Side-chain requirements for a nanobody against trimethylamine corrinoid protein

The site posed a problem of mixed chemistry: a binder had to cover a largely helical surface where methionine, leucine and phenylalanine lay among small glycine and alanine residues, charged glutamates and an asparagine. The target was the B12-binding N-terminal domain of trimethylamine corrinoid protein from Methanosarcina barkeri, and the binder was a nanobody of 116 residues. All structures and binding outcomes described here were computed rather than measured.

Target sequence: MANKEEIIAKAKEAITDFDDELAEEVANEALAAGIDPVELIEKGFTAGMEEVGEKFGQGELFLPHVLAAAEAMNSGIKVITPEMEKRKSQTK

Starting nanobody sequence: EVQLVESGGGLVQPGRSLTLSCAASGFISSIFFVGWYRQAPGKQRELVAAIAGKSTRYADSVKGRFTISRDNAKNSIYLQMNSLRPEDTALYYCAAIELLTLDEYWGQGTQVTVSS

Predicted structure:
Amino acid sequence: MANKEEIIAKAKEAITDFDDELAEEVANEALAAGIDPVELIEKGFTAGMEEVGEKFGQGELFLPHVLAAAEAMNSGIKVITPEMEKRKSQTK
Amino acid sequence: EVQLVESGGGLVQPGRSLTLSCAASGFISSIFFVGWYRQAPGKQRELVAAIAGKSTRYADSVKGRFTISRDNAKNSIYLQMNSLRPEDTALYYCAAIELLTLDEYWGQGTQVTVSS
């Protein structure tokens, strides 16, 4: 079982590599490991988007790559959204 | 619904300055990319300046002359255009991409004409 830091690093990699399948896989791993979904989004997926944005600013990537990265992020978000809704309904 | 409205275009002499504004009139929960594109007659639309996350990018032809900025409190994007040249003549578009929906928003454009 991968540790939290390794799972978050894979989440970032999924975004920077435009990998929809890895984004879904790492999201499932994070949920199974009890990782806070907000932390996964902020430190994994969003951090990946920030790296993509930096490469875009440097001229290494272009708008289609930014869109592909956002698509990969959306694939991971789809996995964790039901869990976030479940936790909201259980909060008192 | 997000709508983008550009303003600030006009006819100016070479060497003068203009500031373009782009106002968003709807709620935007997360915007990763905002940018200015331009299209001259008979040419393809090209990127002029963009903010992607925390990074900025400029077309080589405008570096040092144009500055993009963003005011999140006003939901507005600006393009300061200095030292304008005839080749900057184009229809200028504001664009934004919402991160979570992947929705692309485009304004109707504002004309900038640089001529004596």

Residues were numbered sequentially along each chain, without an antibody numbering scheme. The starting nanobody met the target with all three binding loops (CDR1, CDR2 and CDR3) and framework residue Leu47. Each variant was made from, and compared with, the best design so far, called the reference. Every mutation was in the binder.

When Leu99 and Leu100 in CDR3 were both mutated to Phe, predicted binding weakened. Leu99 had rested against target Met49, Ala70 and Met73, whereas Leu100 only grazed target Asn74. The variant could not be placed reliably on the target, so neither ring could be singled out as the cause.

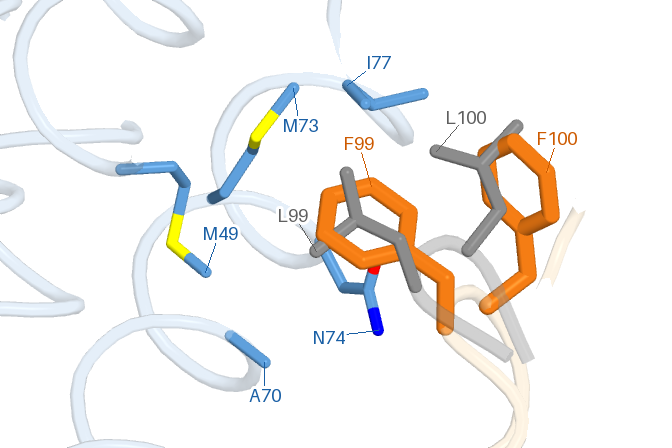
Leu99 to Phe and Leu100 to Phe near target Met49, Ala70, Met73 and Asn74, with old side chains gray, new ones orange and target residues blue. The close-ups each come from a single predicted structure, whose polar contacts are dashed; only those that persist from model to model count as bonds in the text.

Ala52 to Val in CDR2 was predicted to be roughly affinity-neutral and was not retained. Valine kept the contact with target Phe56 and also reached target Gly53. Binder Phe32 and Leu99 both lost target Met49, however, so gains and losses may have cancelled.

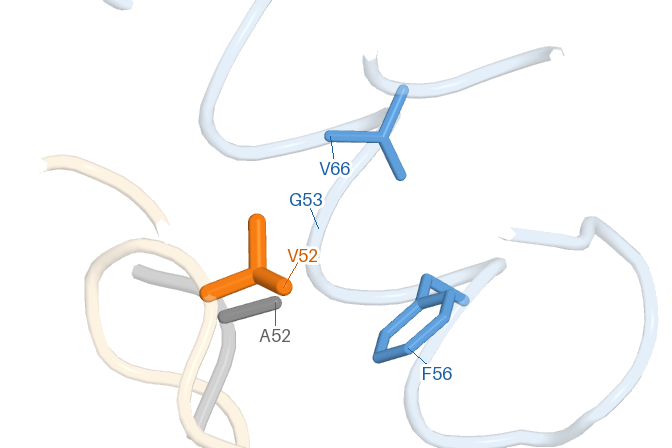
Ala52 to Val beside target Gly53, Phe56 and Val66.

Ile97 to Asn was tried in CDR3, and modelled binding dropped. Isoleucine had lain against target Leu63 and Leu67. No dependable structure emerged for the variant, but a polar amide would probably be a poor partner for leucine side chains, which offer no hydrogen bonds to replace those made with water.

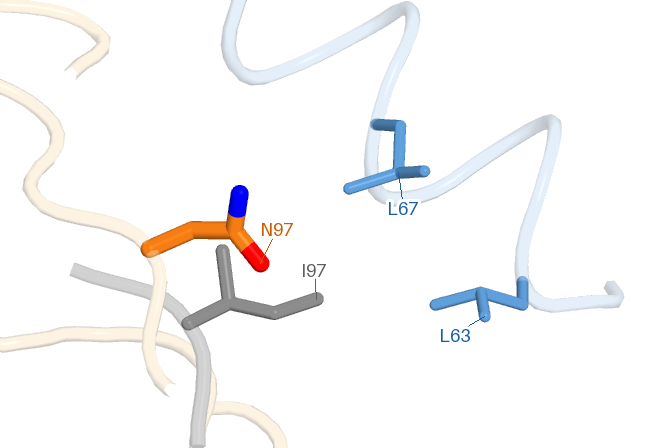
Ile97 to Asn beside target Leu63 and Leu67.

The binder with Phe32 to Leu in CDR1 and Glu104 to Met in CDR3 was predicted to underperform the reference. Phe32 had covered target Met49, Gly53 and Val66, while Glu104 scarcely reached target Leu67. The variant's binding geometry was uncertain, leaving the loss unexplained.

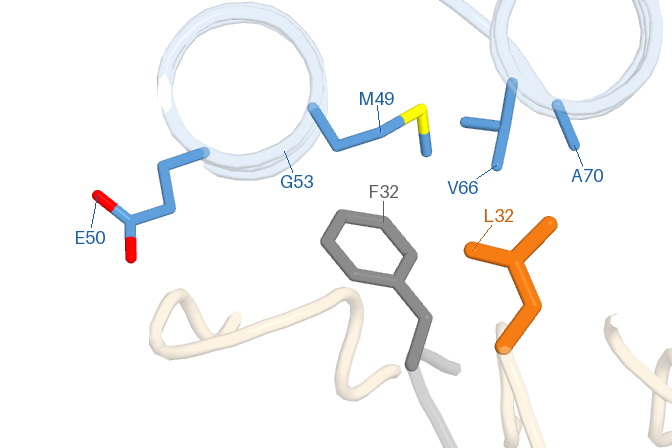
Phe32 to Leu among target Met49, Gly53, Val66 and Ala70.

When Ala52 to Val and Gly53 to Met were combined in CDR2, predicted binding strengthened greatly, and this variant became the reference. Val52 contacted target Gly53 and Val66 as well as Phe56. Binder Gly53 had lacked a stable partner, but methionine extended to target Met49 and Glu50. Nearby, binder Lys54 gained a salt bridge to target Glu50, and binder Ser55 a hydrogen bond to the backbone of target Glu54. Since Val52 alone had been neutral, the gain appeared to require Met53, possibly acting together with the valine.

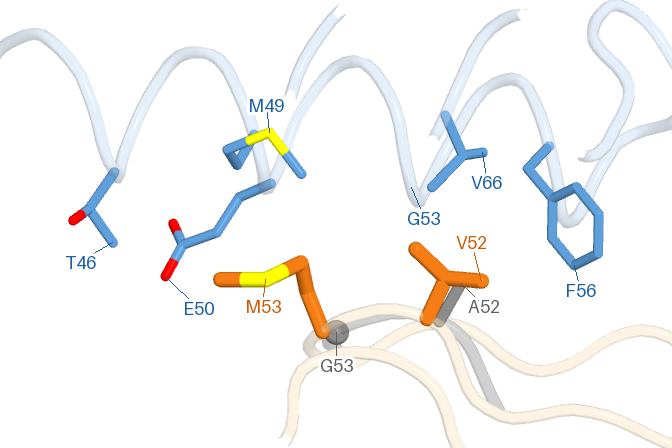
Ala52 to Val and Gly53 to Met against target Met49, Glu50, Gly53, Phe56 and Val66.

Ser55 to Tyr in CDR2 with Leu102 to Asn in CDR3 was computed to be strongly affinity-reducing. Tyrosine exchanged the serine's hydrogen bond for packing against target Glu50, Gly53 and Glu54, and the salt bridge from binder Lys54 disappeared. Asn102 only brushed target Glu71, on which leucine had rested. The bulky ring may have disturbed CDR2, although this variant did not separate the two effects.

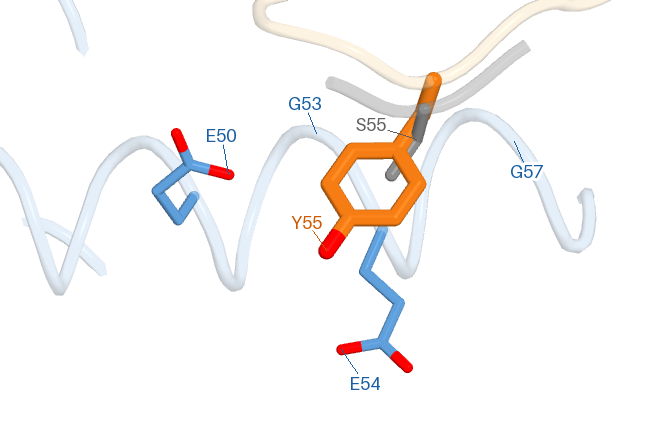
Ser55 to Tyr near target Glu50, Gly53 and Glu54.

Phe32 to Tyr and Val52 to Met were tried together, and modelled binding fell. Met52 kept the same target partners as valine, but Tyr32 no longer held target Met49, Val66 and Ala70 as phenylalanine had. Either a hydroxyl on that nonpolar patch or a longer side chain at position 52 could have shifted the loops.

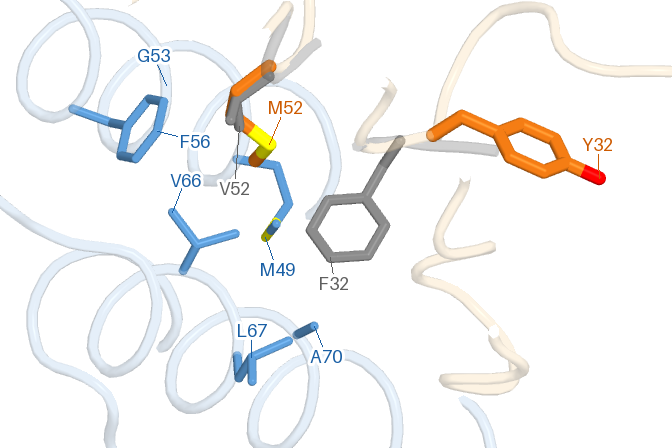
Phe32 to Tyr and Val52 to Met with target Met49, Gly53, Phe56, Val66 and Ala70.

The binder with Phe33 to His in CDR1 and Met53 to Ser fell far below the reference in predicted binding. Phe33 had contacted target Leu63, and Met53 had spanned target Met49 and Glu50. No trustworthy complex was obtained, but both mutations replaced hydrophobic side chains with smaller, more polar ones, which plausibly cost packing.

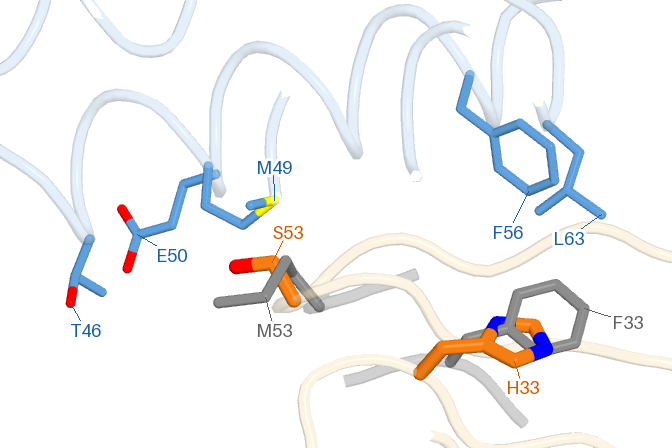
Phe33 to His and Met53 to Ser near target Met49, Glu50, Phe56 and Leu63.

When Phe32 to Tyr was paired with Thr56 to Asn in CDR2, predicted binding weakened sharply. Tyr32 lay against target Val66, Leu67 and Ala70 but gave up Met49, and binder Leu99 lost its backbone hydrogen bond to target Asn74. Position 56 skimmed target Gly57 before and after. Both tyrosine variants at position 32 had thus fared poorly, suggesting an unwelcome hydroxyl, though neither tested it alone.

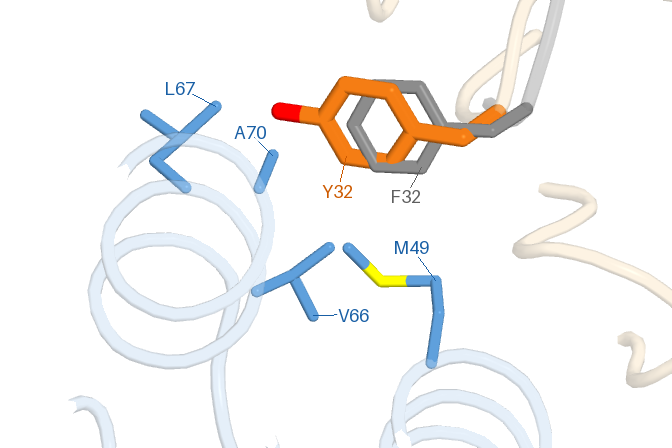
Phe32 to Tyr beside target Met49, Val66, Leu67 and Ala70.

Leu99 to Phe with Glu104 to Met was predicted to enhance affinity, and both mutations entered the reference. Phe99 preserved the contacts with target Ala70 and Met73 and the backbone hydrogen bond to target Asn74, while its ring also reached target Met49. Glu104 had made no consistent contact, and Met104 only grazed target Leu63, which binder Ile97 now regained. The ring's longer reach offered the simpler explanation, but removing a negative charge near an acidic target might also have helped.

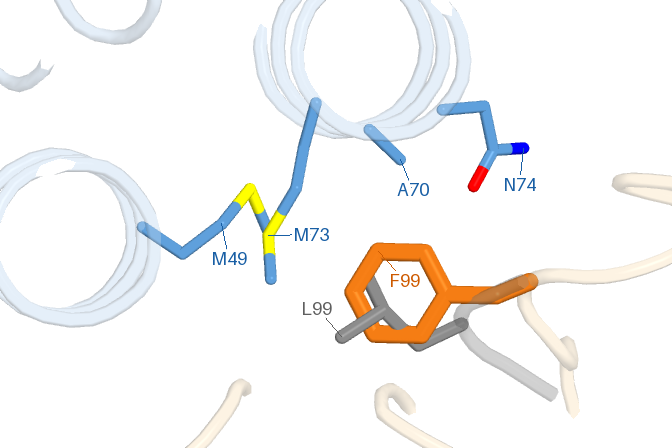
Leu99 to Phe against target Met49, Ala70, Met73 and Asn74.

Ser55 to Ala was tried, and modelled binding held about steady, leaving the reference unchanged. Serine had touched target Gly53 and hydrogen-bonded to the backbone of target Glu54, whereas alanine hardly met either. That bond apparently contributed little, perhaps because water could replace it.

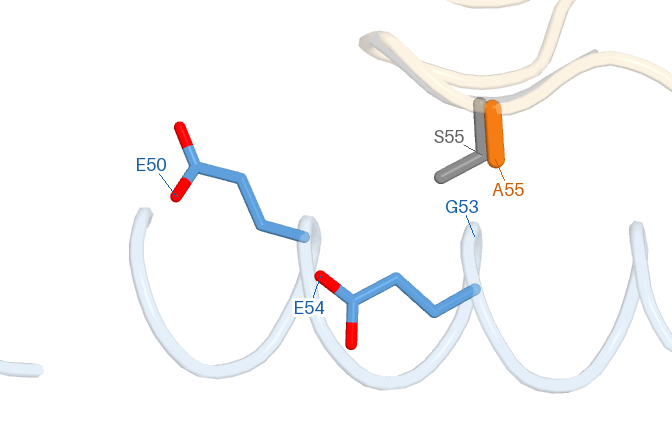
Ser55 to Ala near target Glu50, Gly53 and Glu54.

The binder with Phe32 to Leu alone was predicted to outbind the reference and replaced it. Leucine covered the same target residues, Met49, Val66 and Ala70. In CDR3, Leu100 recovered a backbone hydrogen bond to target Asn74 and Leu102 gained target Leu67, so the smaller side chain may have let that loop settle. Leu32 and Met104 together had been unfavorable in the starting design, which suggested that their value depended on the neighboring residues.

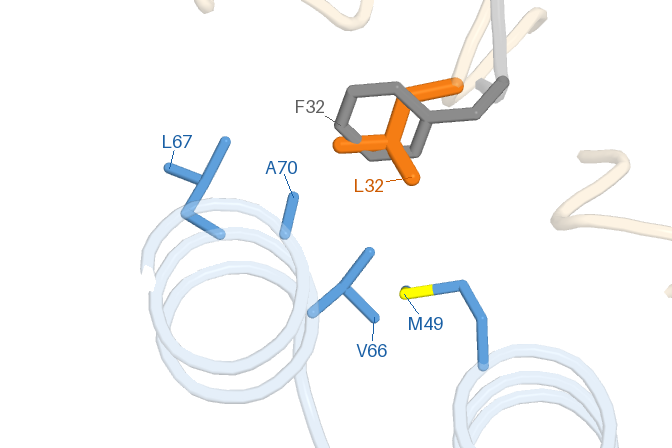
Phe32 to Leu against target Met49, Val66, Leu67 and Ala70.

When Met53 to Thr and Phe99 to Trp were applied, predicted binding weakened. The shorter Thr53 kept target Met49 but lost Glu50. Trp99 added a hydrogen bond to target Asn74 but left target Ala70, and binder Leu100 lost its own bond to that asparagine. The new hydrogen bond seemingly did not repay a poorer fit at one or both positions.

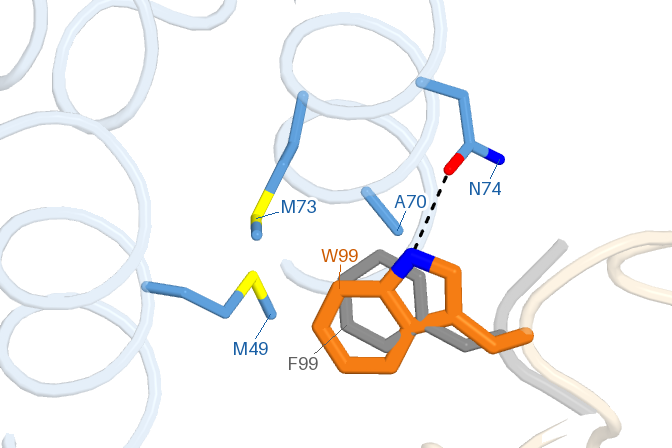
Phe99 to Trp beside target Met49, Ala70, Met73 and Asn74.

Leu32 to Phe with Phe99 to Leu, a double reversion, was computed to reduce affinity greatly. Position 32 kept its partners, but Leu99 fell short of target Met49. Binder Ile97 also lost target Leu63, and binder Leu102 lost target Leu67. The size of the decline was consistent with both Leu32 and Phe99 contributing on their shared patch.

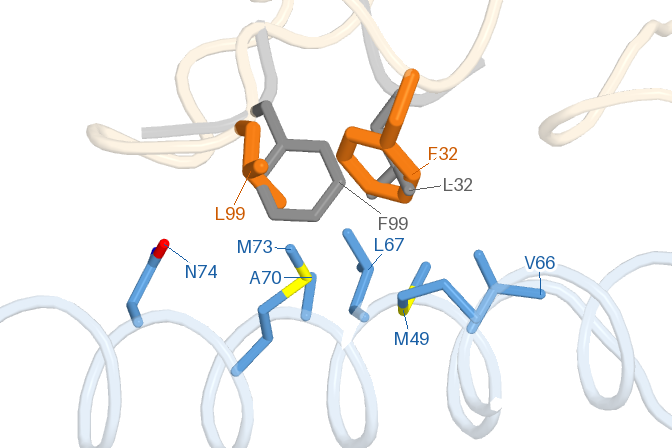
Leu32 to Phe and Phe99 to Leu among target Met49, Val66, Ala70 and Met73.

Ser55 to Lys and Leu100 to Tyr were tried, and modelled binding changed little, so neither was kept. Lys55 formed a salt bridge with target Glu54, but the one between binder Lys54 and target Glu50 was lost, probably an even trade. Tyr100 made the same hydrogen bond to target Asn74 as leucine, through its backbone.

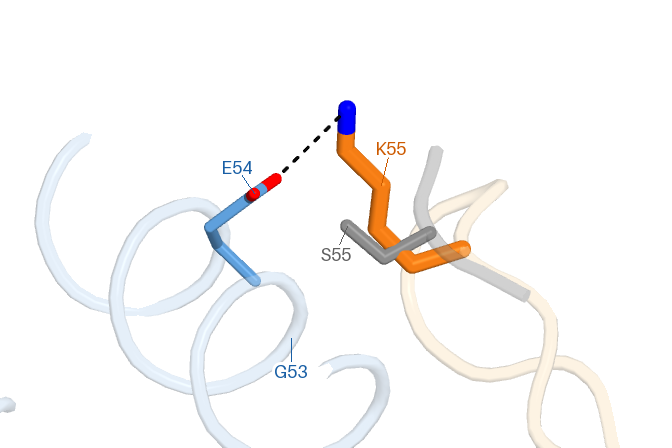
Ser55 to Lys beside target Gly53 and Glu54.

The binder with Leu102 to Asn roughly matched the reference in predicted binding and was not carried forward. Leucine had contacted target Leu67 and Glu71. Asparagine lost the glutamate but stayed against target Leu67 and hydrogen-bonded to its backbone. This tolerance pointed to Tyr55 as the likelier liability in the earlier pairing with Asn102, although the reference had since changed.

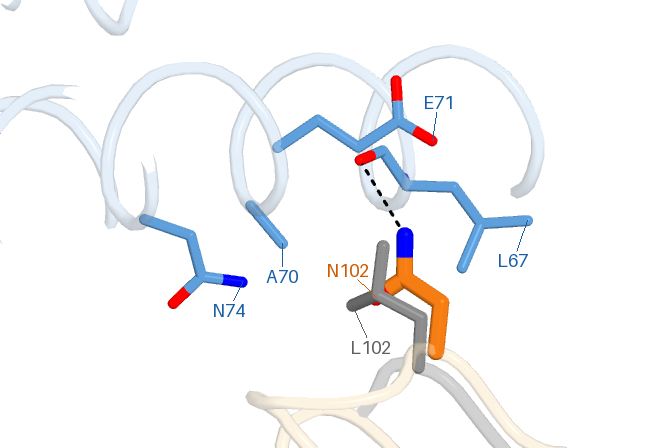
Leu102 to Asn near target Leu67, Ala70 and Glu71.

When Val52 was returned to Ala, predicted binding weakened. Alanine retained target Phe56 but no longer reached target Gly53 or Val66. Valine's extra methyl groups, of no net benefit in the starting design, therefore seemed useful here, probably by filling the space over a target glycine that had no side chain of its own.

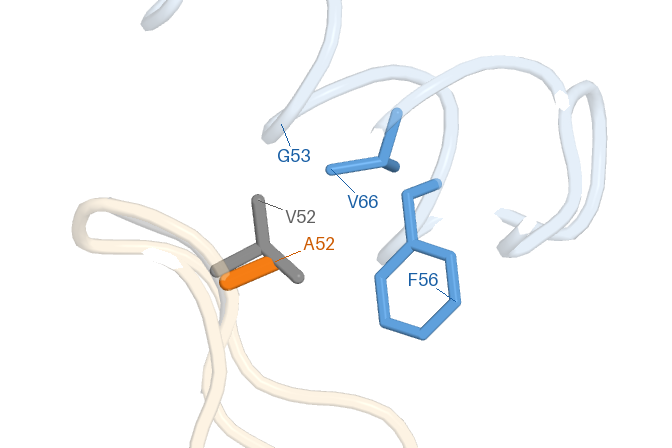
Val52 to Ala against target Gly53, Phe56 and Val66.

Val52 to Ala combined with Leu102 to Gly was predicted to be affinity-reducing. Ala52 again held only target Phe56, Gly102 made just glancing contact with target Leu67 and Ala70, and binder Leu32 lost target Val66 and Ala70. Ala52 alone had caused a broadly similar decline, so no clear cost could be assigned to the glycine.

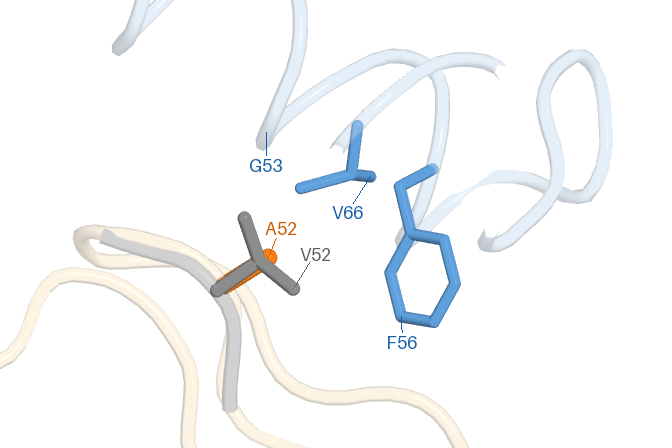
Val52 to Ala with target Gly53, Phe56 and Val66.

Val52 to Thr was tried, and modelled binding dropped steeply. Threonine is close to valine in shape but carries a hydroxyl in place of one methyl group. The variant had no well-defined position on the target, so the cause could only be inferred: target Gly53, Phe56 and Val66, which valine had covered, probably offered little compensation for burying a polar group.

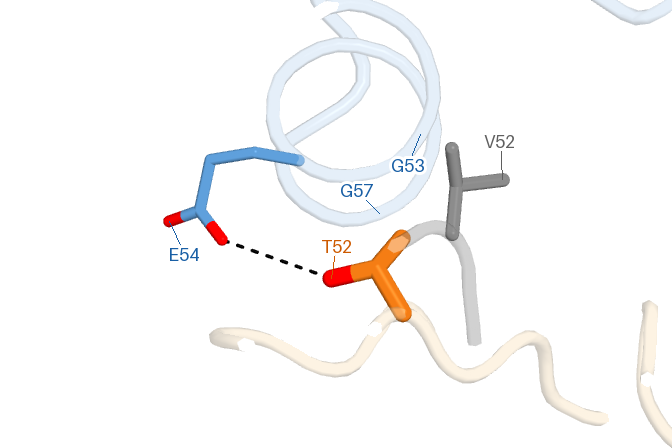
Val52 to Thr near target Gly53, Glu54 and Gly57, with the old binder laid onto the new pose.

The best design overall carried Phe32 to Leu, Ala52 to Val, Gly53 to Met, Leu99 to Phe and Glu104 to Met. It was predicted to bind far better than the starting nanobody, and its interface was modelled with confidence.

Final nanobody sequence: EVQLVESGGGLVQPGRSLTLSCAASGFISSILFVGWYRQAPGKQRELVAAIVMKSTRYADSVKGRFTISRDNAKNSIYLQMNSLRPEDTALYYCAAIEFLTLDMYWGQGTQVTVSS

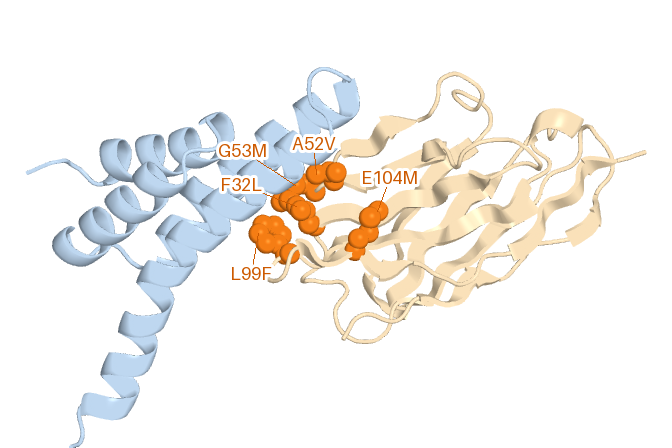
The whole final complex, with the target pale blue, the binder pale orange and side chains that differ from the start as orange spheres.

The predictions favored closely fitted hydrophobic side chains over the target helices. Binder Leu32 and Phe99 shared the patch around target Met49 and Ala70, with an aliphatic residue preferred at position 32 once the other mutations were present. In CDR2, the preference was for a small, branched, nonpolar valine at position 52, over target Gly53, Phe56 and Val66, and a long methionine at position 53, reaching target Met49 and Glu50. Binder Phe33 and Ile97 supplied nonpolar cover for target Leu63, with Ile97 also on target Leu67. Binder Arg57 hydrogen-bonded to the backbone of target Phe56 and Leu61, and binder Lys54 paired with target Glu50, but neither was mutated, and the contribution of binder Met104 was never isolated.

Binder positions 55, 100 and 102 accepted some substitutions, although new salt bridges or hydrogen bonds there brought no predicted gain. The predictions argued most directly against polar residues at positions 52 and 97 and against shrinking Val52. From paired mutations only, they also cautioned against tyrosine at 32 or 55, histidine at 33, short polar residues at 53 and tryptophan at 99.